The binder covered a helical surface on a MerR family transcriptional regulator from Desertihabitans, where charged side chains lay beside a hydrophobic patch. All structures and binding effects described here were computed, and none has been checked by experiment.

Target sequence: MQVRISELSTRTGVPVATIKYYLREGVLPAGERTSATQAVYGEHHVERLALVRALVEVAGVSVAGVKELTAVLDAGQPLGEVFGVAQRLVSAGGQPATEESSARVVQLTSGDSQPVSDVGAAMAARALDGFAAGDRVPSETWLRTYWEAAQLVARADLEEVGRRPGTTERVRLVAVGTSMGDVLLAGLRRVAQAQLTRTQLTRTQPEEES

Starting antibody Fv: VH: EVQLVQSGAEVKKPGASVKVSCKASGYGSNHAFVYWVRQAPGQGLEWIGEIITIFGKTNFNEKFKSRATLTVDTSTSTAYLELSSLRSEDTAVYYCARGFYFEYWGQGTLVTVSS VL: DIQMTQSPSSLSASVGDRVTITCKASQNINFLLAWFQQKPGKAPKGLIYSASNLQSGVPSRFSGSGSGTDFTLTISSLQPEDFATYYCQQSKGNRYTFGQGTKVEIK

Predicted structure:
Amino acid sequence: MQVRISELSTRTGVPVATIKYYLREGVLPAGERTSATQAVYGEHHVERLALVRALVEVAGVSVAGVKELTAVLDAGQPLGEVFGVAQRLVSAGGQPATEESSARVVQLTSGDSQPVSDVGAAMAARALDGFAAGDRVPSETWLRTYWEAAQLVARADLEEVGRRPGTTERVRLVAVGTSMGDVLLAGLRRVAQAQLTRTQLTRTQPEEES
Amino acid sequence: EVQLVQSGAEVKKPGASVKVSCKASGYGSNHAFVYWVRQAPGQGLEWIGEIITIFGKTNFNEKFKSRATLTVDTSTSTAYLELSSLRSEDTAVYYCARGFYFEYWGQGTLVTVSS
Amino acid sequence: DIQMTQSPSSLSASVGDRVTITCKASQNINFLLAWFQQKPGKAPKGLIYSASNLQSGVPSRFSGSGSGTDFTLTISSLQPEDFATYYCQQSKGNRYTFGQGTKVEIK
Repeated sequence: MQVRISELSTRTGVPVATIKYYLREGVLPAGERTSATQAVYGEHHVERLALVRALVEVAGVSVAGVKELTAVLDAGQPLGEVFGVAQRLVSAGGQPATEESSARVVQLTSGDSQPVSDVGAAMAARALDGFAAGDRVPSETWLRTYWEAAQLVARADLEEVGRRPGTTERVRLVAVGTSMGDVLLAGLRRVAQAQLTRTQLTRTQPEEES
Repeated sequence: EVQLVQSGAEVKKPGASVKVSCKASGYGSNHAFVYWVRQAPGQGLEWIGEIITIFGKTNFNEKFKSRATLTVDTSTSTAYLELSSLRSEDTAVYYCARGFYFEYWGQGTLVTVSS
Repeated sequence: DIQMTQSPSSLSASVGDRVTITCKASQNINFLLAWFQQKPGKAPKGLIYSASNLQSGVPSRFSGSGSGTDFTLTISSLQPEDFATYYCQQSKGNRYTFGQGTKVEIK
């Protein structure tokens, strides 16, 4: 299917001005010219715009970051490298963590000799530094429980990604899934905590009223 | 509907190797994890290992790590288990499984190891 | 290694009976337990995941309960197609161990 830029805008929900900006920046490939002033766009432009939109609008990735990811994707790099770039770009940065917290994350996650993600390990280590600053270092049992839960979630995520056809759609799902998956998990954790606390209070503390 | 079809029964001598295939077909058959499980005659189930199809990364039961190889041919949707240095106690039905909670199982491949 | 011990190893029951099978883990596996059914000459079939969640298409007479180290599979009213061997499976740490199985036979 080939469409002009206005129809591309309507189909994707991306304003024409934004599409033109992405064309100028090289994150969207040029259309096929039909005249000196007009070009047509195909399905691969729709797919690319969906990826770029997810990176920019959902994950807050800069145009420079989008260029980096699309370059790695277009170069045909191994899928694991493309996913690693996507995860890094959508993940919050910060100060380097202390060596103590970094080592604790490595010890927690490397018990079966699996590689540790650099960006994820850094995020976890910074969180541990936050607990240490408050003099509230988490127990080993609590941390191991978090790691077990994270592994279950990660396996569910990879099954969903693996069910999708094509590399571009898988990369888009990784970018959205990392960004919104963190929010979803935080929300579900709060719901679970509230349900357990209400049930326990109802069973163990007498009501004073009525 | 996902279907897993395994290669036929094999008879091997001690010290040989065997390679069992598991071909996935049907809508949604590109699951990320493939598991391998075996069952010796009259015995229970024993997990051998798993492979993440889109990365080729493997995770093994330590018992099999030195003798087992897992591979995937994504163009044919076929997973492979190769077990080397066979012993009589390796006589078993070998199953492949796929899906988040071992949802889909192959029909099993009997491997008999005898002198 | 986490060992999974099922009880009983076999039982005889009649159609309509309530059947209970237990599975004990050698260490805390939280809710990371699944139940499988296997008929002679057939591959296993998933029944329950995460201790209590019914797999799609599994009849509601099957239920699972427990957490930590002690788990139970219950068949509320045994049907002719339920005569099979049942296995529990733990999945803690992306490693999988099955119980030795419980054979349910017709009385």

Numbering is sequential along each chain. H: and L: mark the antibody's heavy and light chains, and residues without a prefix belong to the target. Each variant was built on and compared with the running best, initially the starting Fv.

H:Asn30Tyr/H:Tyr35Trp/H:Ile54Phe/L:Tyr96Arg left the modelled interaction about the same. In CDR-H2, H:Phe54 added contact with Gly162, but H:Tyr30 lost a hydrogen bond to that residue's backbone. H:Trp35 and L:Arg96 gave up hydrogen bonds to Arg155, and the new arginine put like charges close together. Gains and losses may have cancelled.

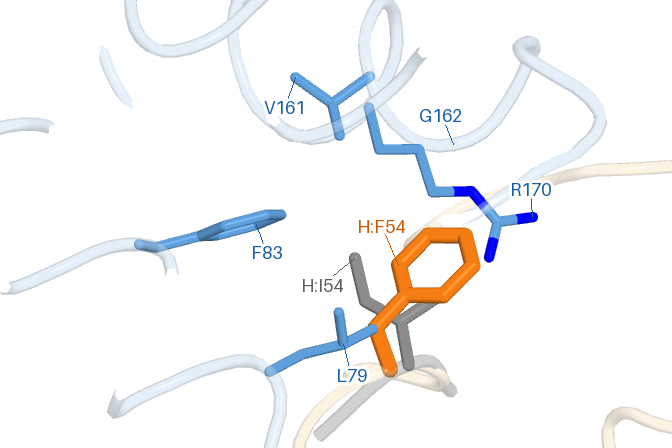
H:Ile54Phe near Leu79, Gly162 and Arg170, with the old side chain gray, the new one orange and target residues blue. Throughout, dashed lines are the polar contacts of just the one model drawn; the text goes by what most predictions agree on, which may be fewer bonds.

With H:Phe33Asn/H:Asn59Tyr, the modelled interaction became much weaker. No reliable pose emerged. In CDR-H1, H:Phe33 had rested against Arg155 and Leu158, whereas H:Asn59 had no steady contact, so losing the ring was the likelier cause.

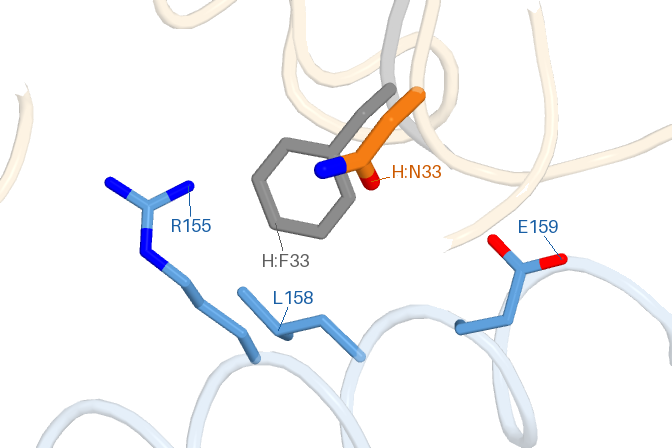
H:Phe33Asn beside Arg155, Leu158 and Glu159.

H:Tyr35Phe/H:Ile54Phe made the modelled interaction stronger and became the running best. H:Ile54 had reached Leu79 and Arg170; the broader ring also met Phe83, Leu158, Val161 and Gly162. Fuller coverage of this largely nonpolar patch plausibly outweighed the hydrogen bond to Arg155 lost with the H:Tyr35 hydroxyl, although neither substitution was tried alone.

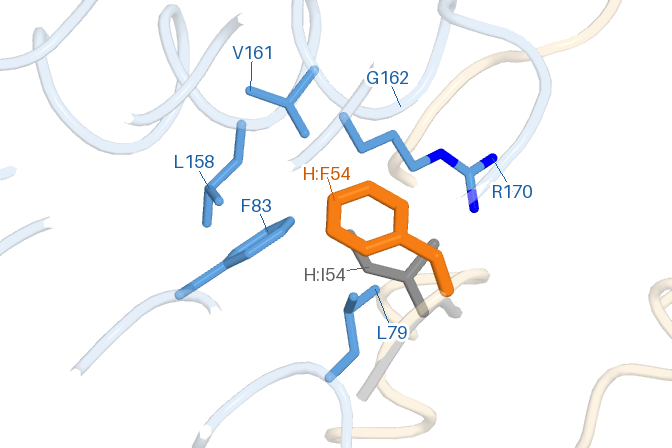
H:Ile54Phe among Leu79, Phe83, Leu158, Val161, Gly162 and Arg170.

Next, H:Phe55Leu strengthened the modelled interaction and was carried forward. Leucine kept the packing against Leu79 and Phe83 while dropping Gly80. The contacts alone did not explain the gain, though a smaller hydrophobic side chain may have fitted better beside H:Phe54.

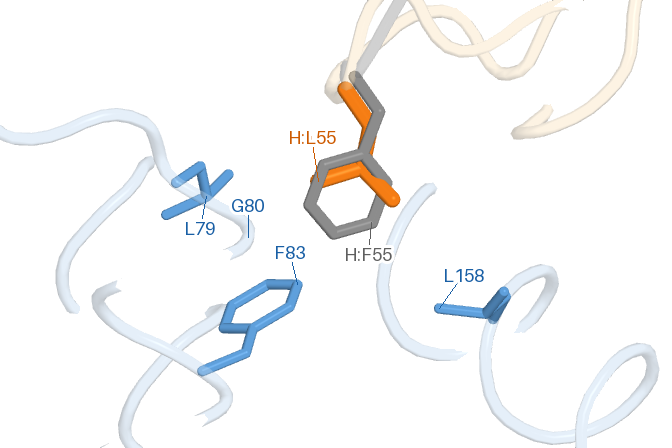
H:Phe55Leu beside Leu79, Gly80 and Phe83.

The modelled interaction held steady with H:Phe33Tyr/H:Phe100Tyr. H:Tyr33 hydrogen-bonded to the backbone of Arg155, and H:Tyr100, in CDR-H3, to that of Leu152. However, they lost packing against Leu158 and Leu152, respectively, apparently an even trade.

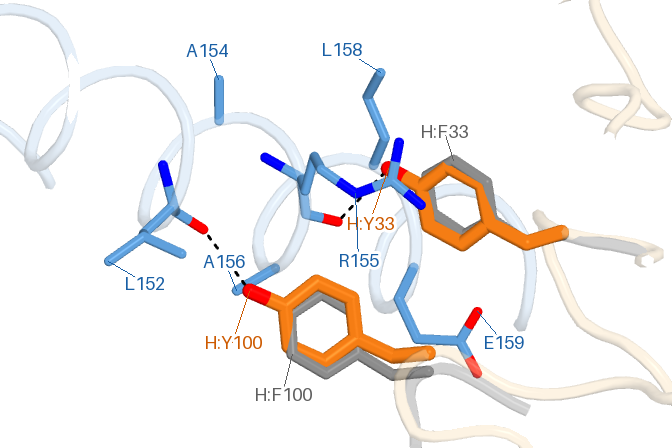
H:Phe33Tyr and H:Phe100Tyr along Leu152, Arg155, Leu158 and Glu159.

H:Glu50Asp/H:Leu55Ile/H:Phe100Tyr/L:Tyr96Trp greatly weakened the modelled interaction. The shorter aspartate lost the salt bridge to Arg155, and the tryptophan in CDR-L3 lost the hydrogen bond to it. H:Ile55 no longer reached Phe83, nor H:Tyr100 Leu152. Stripping polar partners from Arg155 probably contributed, but the blame could not be divided.

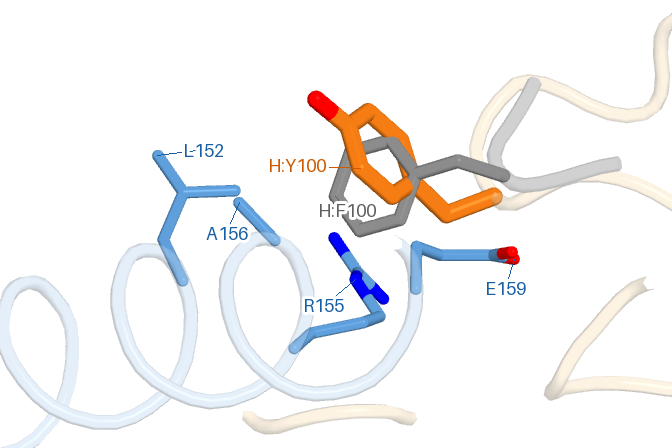
H:Phe100Tyr near Leu152, Arg155, Ala156 and Glu159.

For H:Ala32Gly/H:Phe54Gly/H:Leu55Asp/L:Asn30Gln, the modelled interaction was far weaker. The pose was too uncertain to interpret. Glycine removed the ring covering the hydrophobic patch, and aspartate put a charge where leucine had met Leu79 and Phe83; both were probably costly.

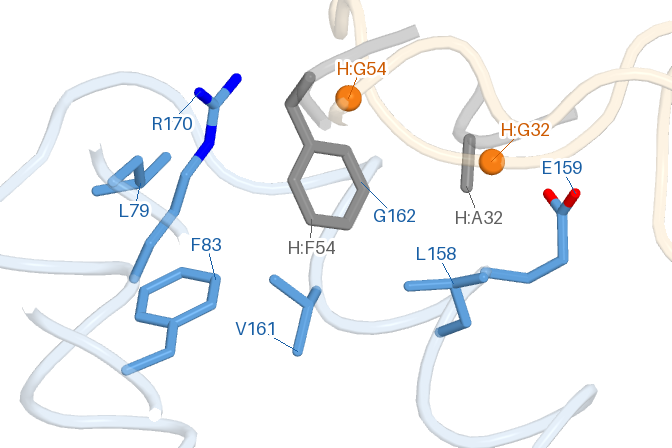
H:Phe54Gly and H:Ala32Gly near Phe83, Leu158, Glu159 and Val161.

H:Phe35Glu/H:Phe100Met made little difference to the modelled interaction. H:Glu35 formed a salt bridge with Arg155, which the phenylalanine had only grazed. H:Met100 retained Leu152, Ala156 and Glu159, but both it and L:Asn94 lost packing against Arg155, perhaps offsetting the new charge pair.

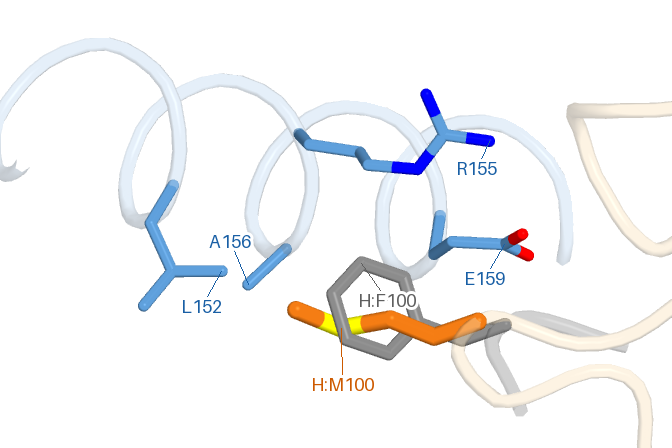
H:Phe100Met beside Leu152, Arg155, Ala156 and Glu159.

H:Phe33Tyr/H:Glu50Asp/H:Leu55Tyr/L:Leu32Met brought a much weaker modelled interaction. Without a dependable pose, the new contacts were unknown. The variant again shortened the acidic partner of Arg155, returned a ring to H:55 and altered a light-chain contact with Leu152, any of which might have mattered.

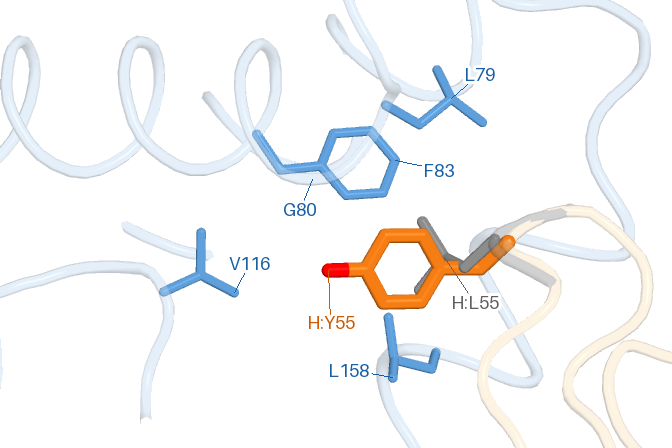
H:Leu55Tyr near Leu79, Gly80 and Phe83.

On its own, H:Phe100Tyr left the modelled interaction essentially unchanged. The ring stayed against Arg155, Ala156 and Glu159 while exchanging packing on Leu152 for a hydrogen bond to its backbone. This tolerance suggested that other substitutions had driven the loss in the earlier variant containing L:Tyr96Trp.

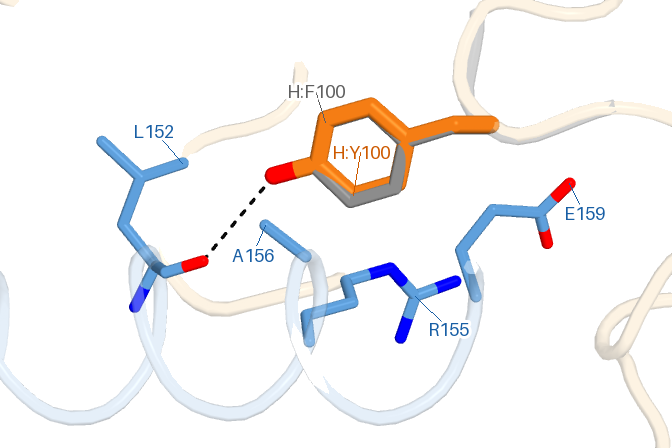
H:Phe100Tyr with Leu152, Arg155, Ala156 and Glu159.

L:Gly93Asn had no appreciable effect on the modelled interaction. The asparagine hydrogen-bonded to Gln151, where glycine had made no steady contact. Such a bond may gain little when it merely replaces bonds to water.

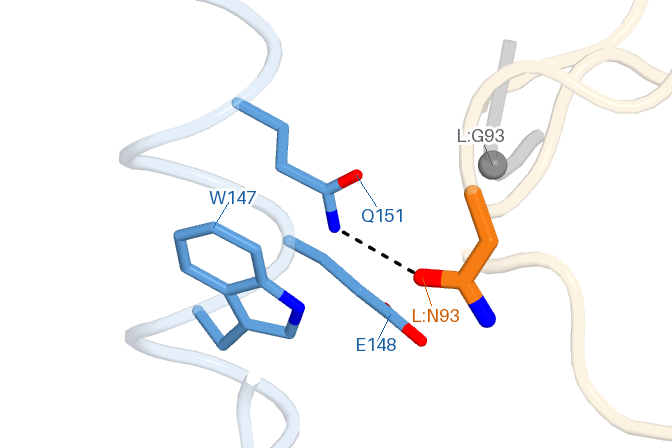
L:Gly93Asn near Trp147, Glu148 and Gln151.

The modelled interaction weakened sharply with H:Phe33Val/H:Phe35Val/H:Leu55Phe/H:Phe100Tyr. The antibody could not be placed with confidence. Valine offered much less surface than the H:Phe33 ring that had spanned Arg155, Leu158 and Glu159, and the variant also undid the favorable leucine at H:55.

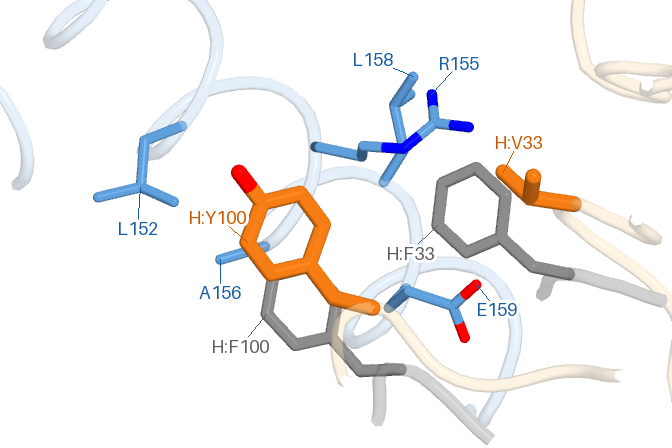
H:Phe33Val and H:Phe100Tyr near Leu152, Arg155, Leu158 and Glu159.

After H:Phe35Leu, the modelled interaction remained comparable. The marginal contact with Arg155 disappeared, as did the H:His31 hydrogen bond to Glu159 and the L:Asn94 packing on Arg155. A ring at H:35 therefore seemed dispensable.

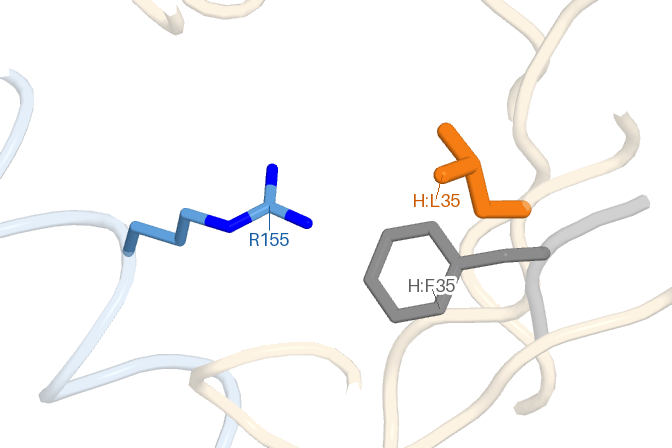
H:Phe35Leu near Arg155.

H:Ala32Val/L:Tyr96His weakened the modelled interaction. Valine gained contact with Gly162 but lost alanine's backbone hydrogen bond to Glu159, while histidine failed to keep the hydrogen bond to Arg155. H:His31 also released Glu159, and H:Phe33 and H:Phe54 lost Leu158, suggesting that the branched side chain had displaced its neighbors.

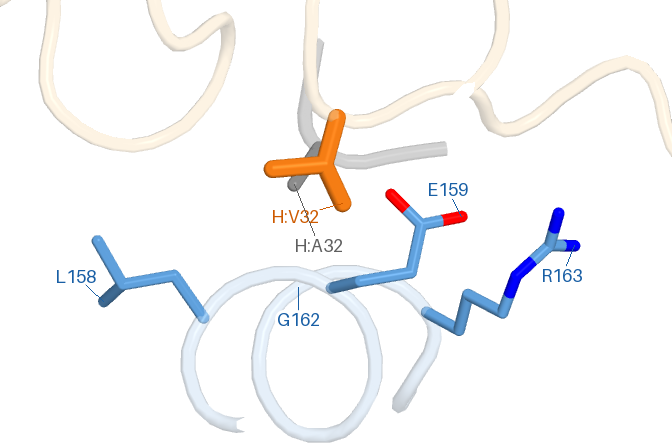
H:Ala32Val beside Leu158, Glu159, Gly162 and Arg163.

H:Phe33Tyr/H:Phe100Tyr/H:Phe102Trp/L:Lys92Arg gave a stronger modelled interaction and became the running best. H:Tyr33 bonded to the Arg155 backbone, L:Arg92 preserved the salt bridge to Glu148, and H:His31 gained a hydrogen bond to Arg163, while L:Asn94 lost its bond to Arg155. Because the tyrosine pair had been neutral, the gain probably required H:Trp102, L:Arg92 or both. H:Trp102 had no steady target contact, so any effect was presumably indirect.

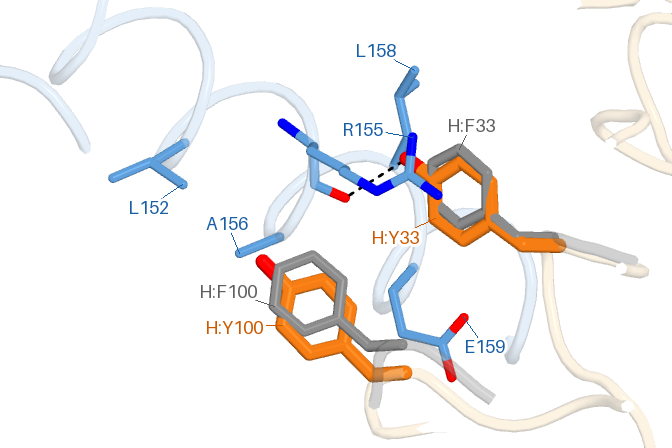
H:Phe33Tyr and H:Phe100Tyr against Arg155, Ala156 and Glu159.

With H:Tyr33Ala/H:Phe54Tyr, the modelled interaction got weaker. H:Tyr54 kept its packing and added a hydrogen bond to the Leu158 backbone. H:Ala33 bonded to Glu159 through its own backbone but gave up the ring's packing on Arg155 and Glu159, the likelier cost. Elsewhere, H:Glu62 came near the like-charged Asp112.

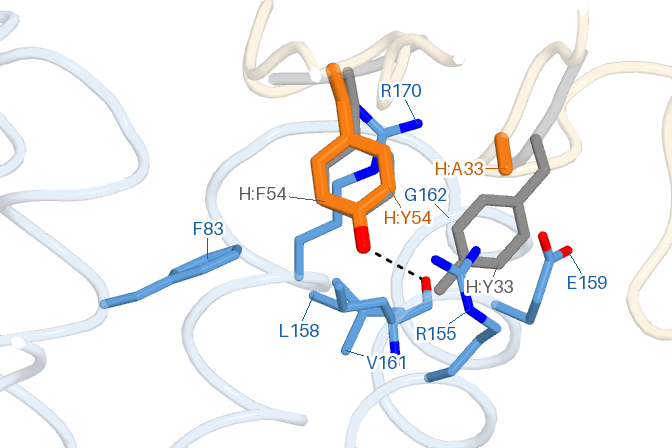
H:Tyr33Ala and H:Phe54Tyr near Phe83, Arg155, Leu158 and Glu159.

H:Ala32Ile/H:Tyr100Lys left the modelled interaction far weaker. Like valine, isoleucine lost the backbone hydrogen bond to Glu159, and H:His31 lost its bonds to Glu159 and Arg163. H:Lys100 only brushed Ala156 and Glu159, forming no salt bridge in return for the lost aromatic packing.

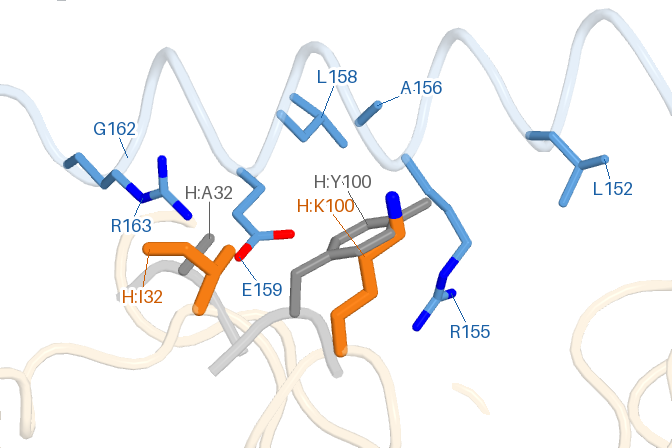
H:Ala32Ile and H:Tyr100Lys near Arg155, Ala156, Glu159 and Gly162.

The best design overall carried H:Phe33Tyr/H:Tyr35Phe/H:Ile54Phe/H:Phe55Leu/H:Phe100Tyr/H:Phe102Trp/L:Lys92Arg. Its modelled interaction was far stronger than that of the starting Fv, and its interface was predicted with moderate confidence.

Final sequence: VH: EVQLVQSGAEVKKPGASVKVSCKASGYGSNHAYVFWVRQAPGQGLEWIGEIITFLGKTNFNEKFKSRATLTVDTSTSTAYLELSSLRSEDTAVYYCARGYYWEYWGQGTLVTVSS VL: DIQMTQSPSSLSASVGDRVTITCKASQNINFLLAWFQQKPGKAPKGLIYSASNLQSGVPSRFSGSGSGTDFTLTISSLQPEDFATYYCQQSRGNRYTFGQGTKVEIK

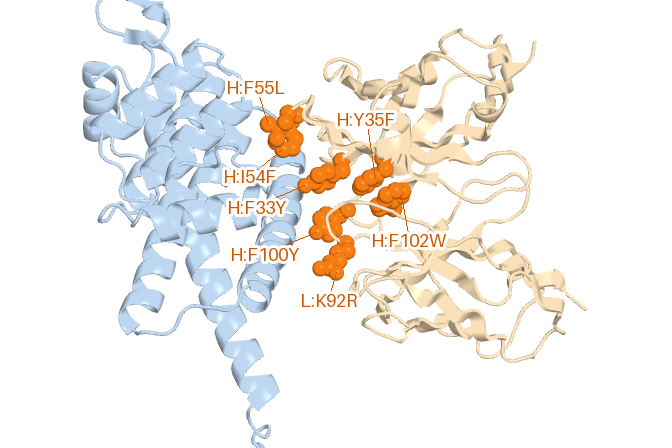
The final complex, with the target pale blue, the binder pale orange and side chains that differ from the start as orange spheres.

On this target, the predictions favored hydrophobic coverage around Leu79, Phe83, Leu158 and Val161, with phenylalanine at H:54 and leucine at H:55. Along Arg155 to Glu159, they favored a ring at H:33 and phenylalanine or tyrosine at H:100, where methionine was tolerated in one combination. The preferred polar contacts ran from H:Glu50 and L:Tyr96 to Arg155, from H:His31 and the backbone of a small H:Ala32 to Glu159, and from a positive side chain at L:92 to Glu148. H:35 was permissive, and extra hydrogen bonds alone offered little.

The predictions disfavored variants with small residues at H:33 or H:54, branched ones at H:32, aspartate at H:50, lysine at H:100 or replacements for H:Leu55. Most of those substitutions came in combinations, so their individual costs remained uncertain.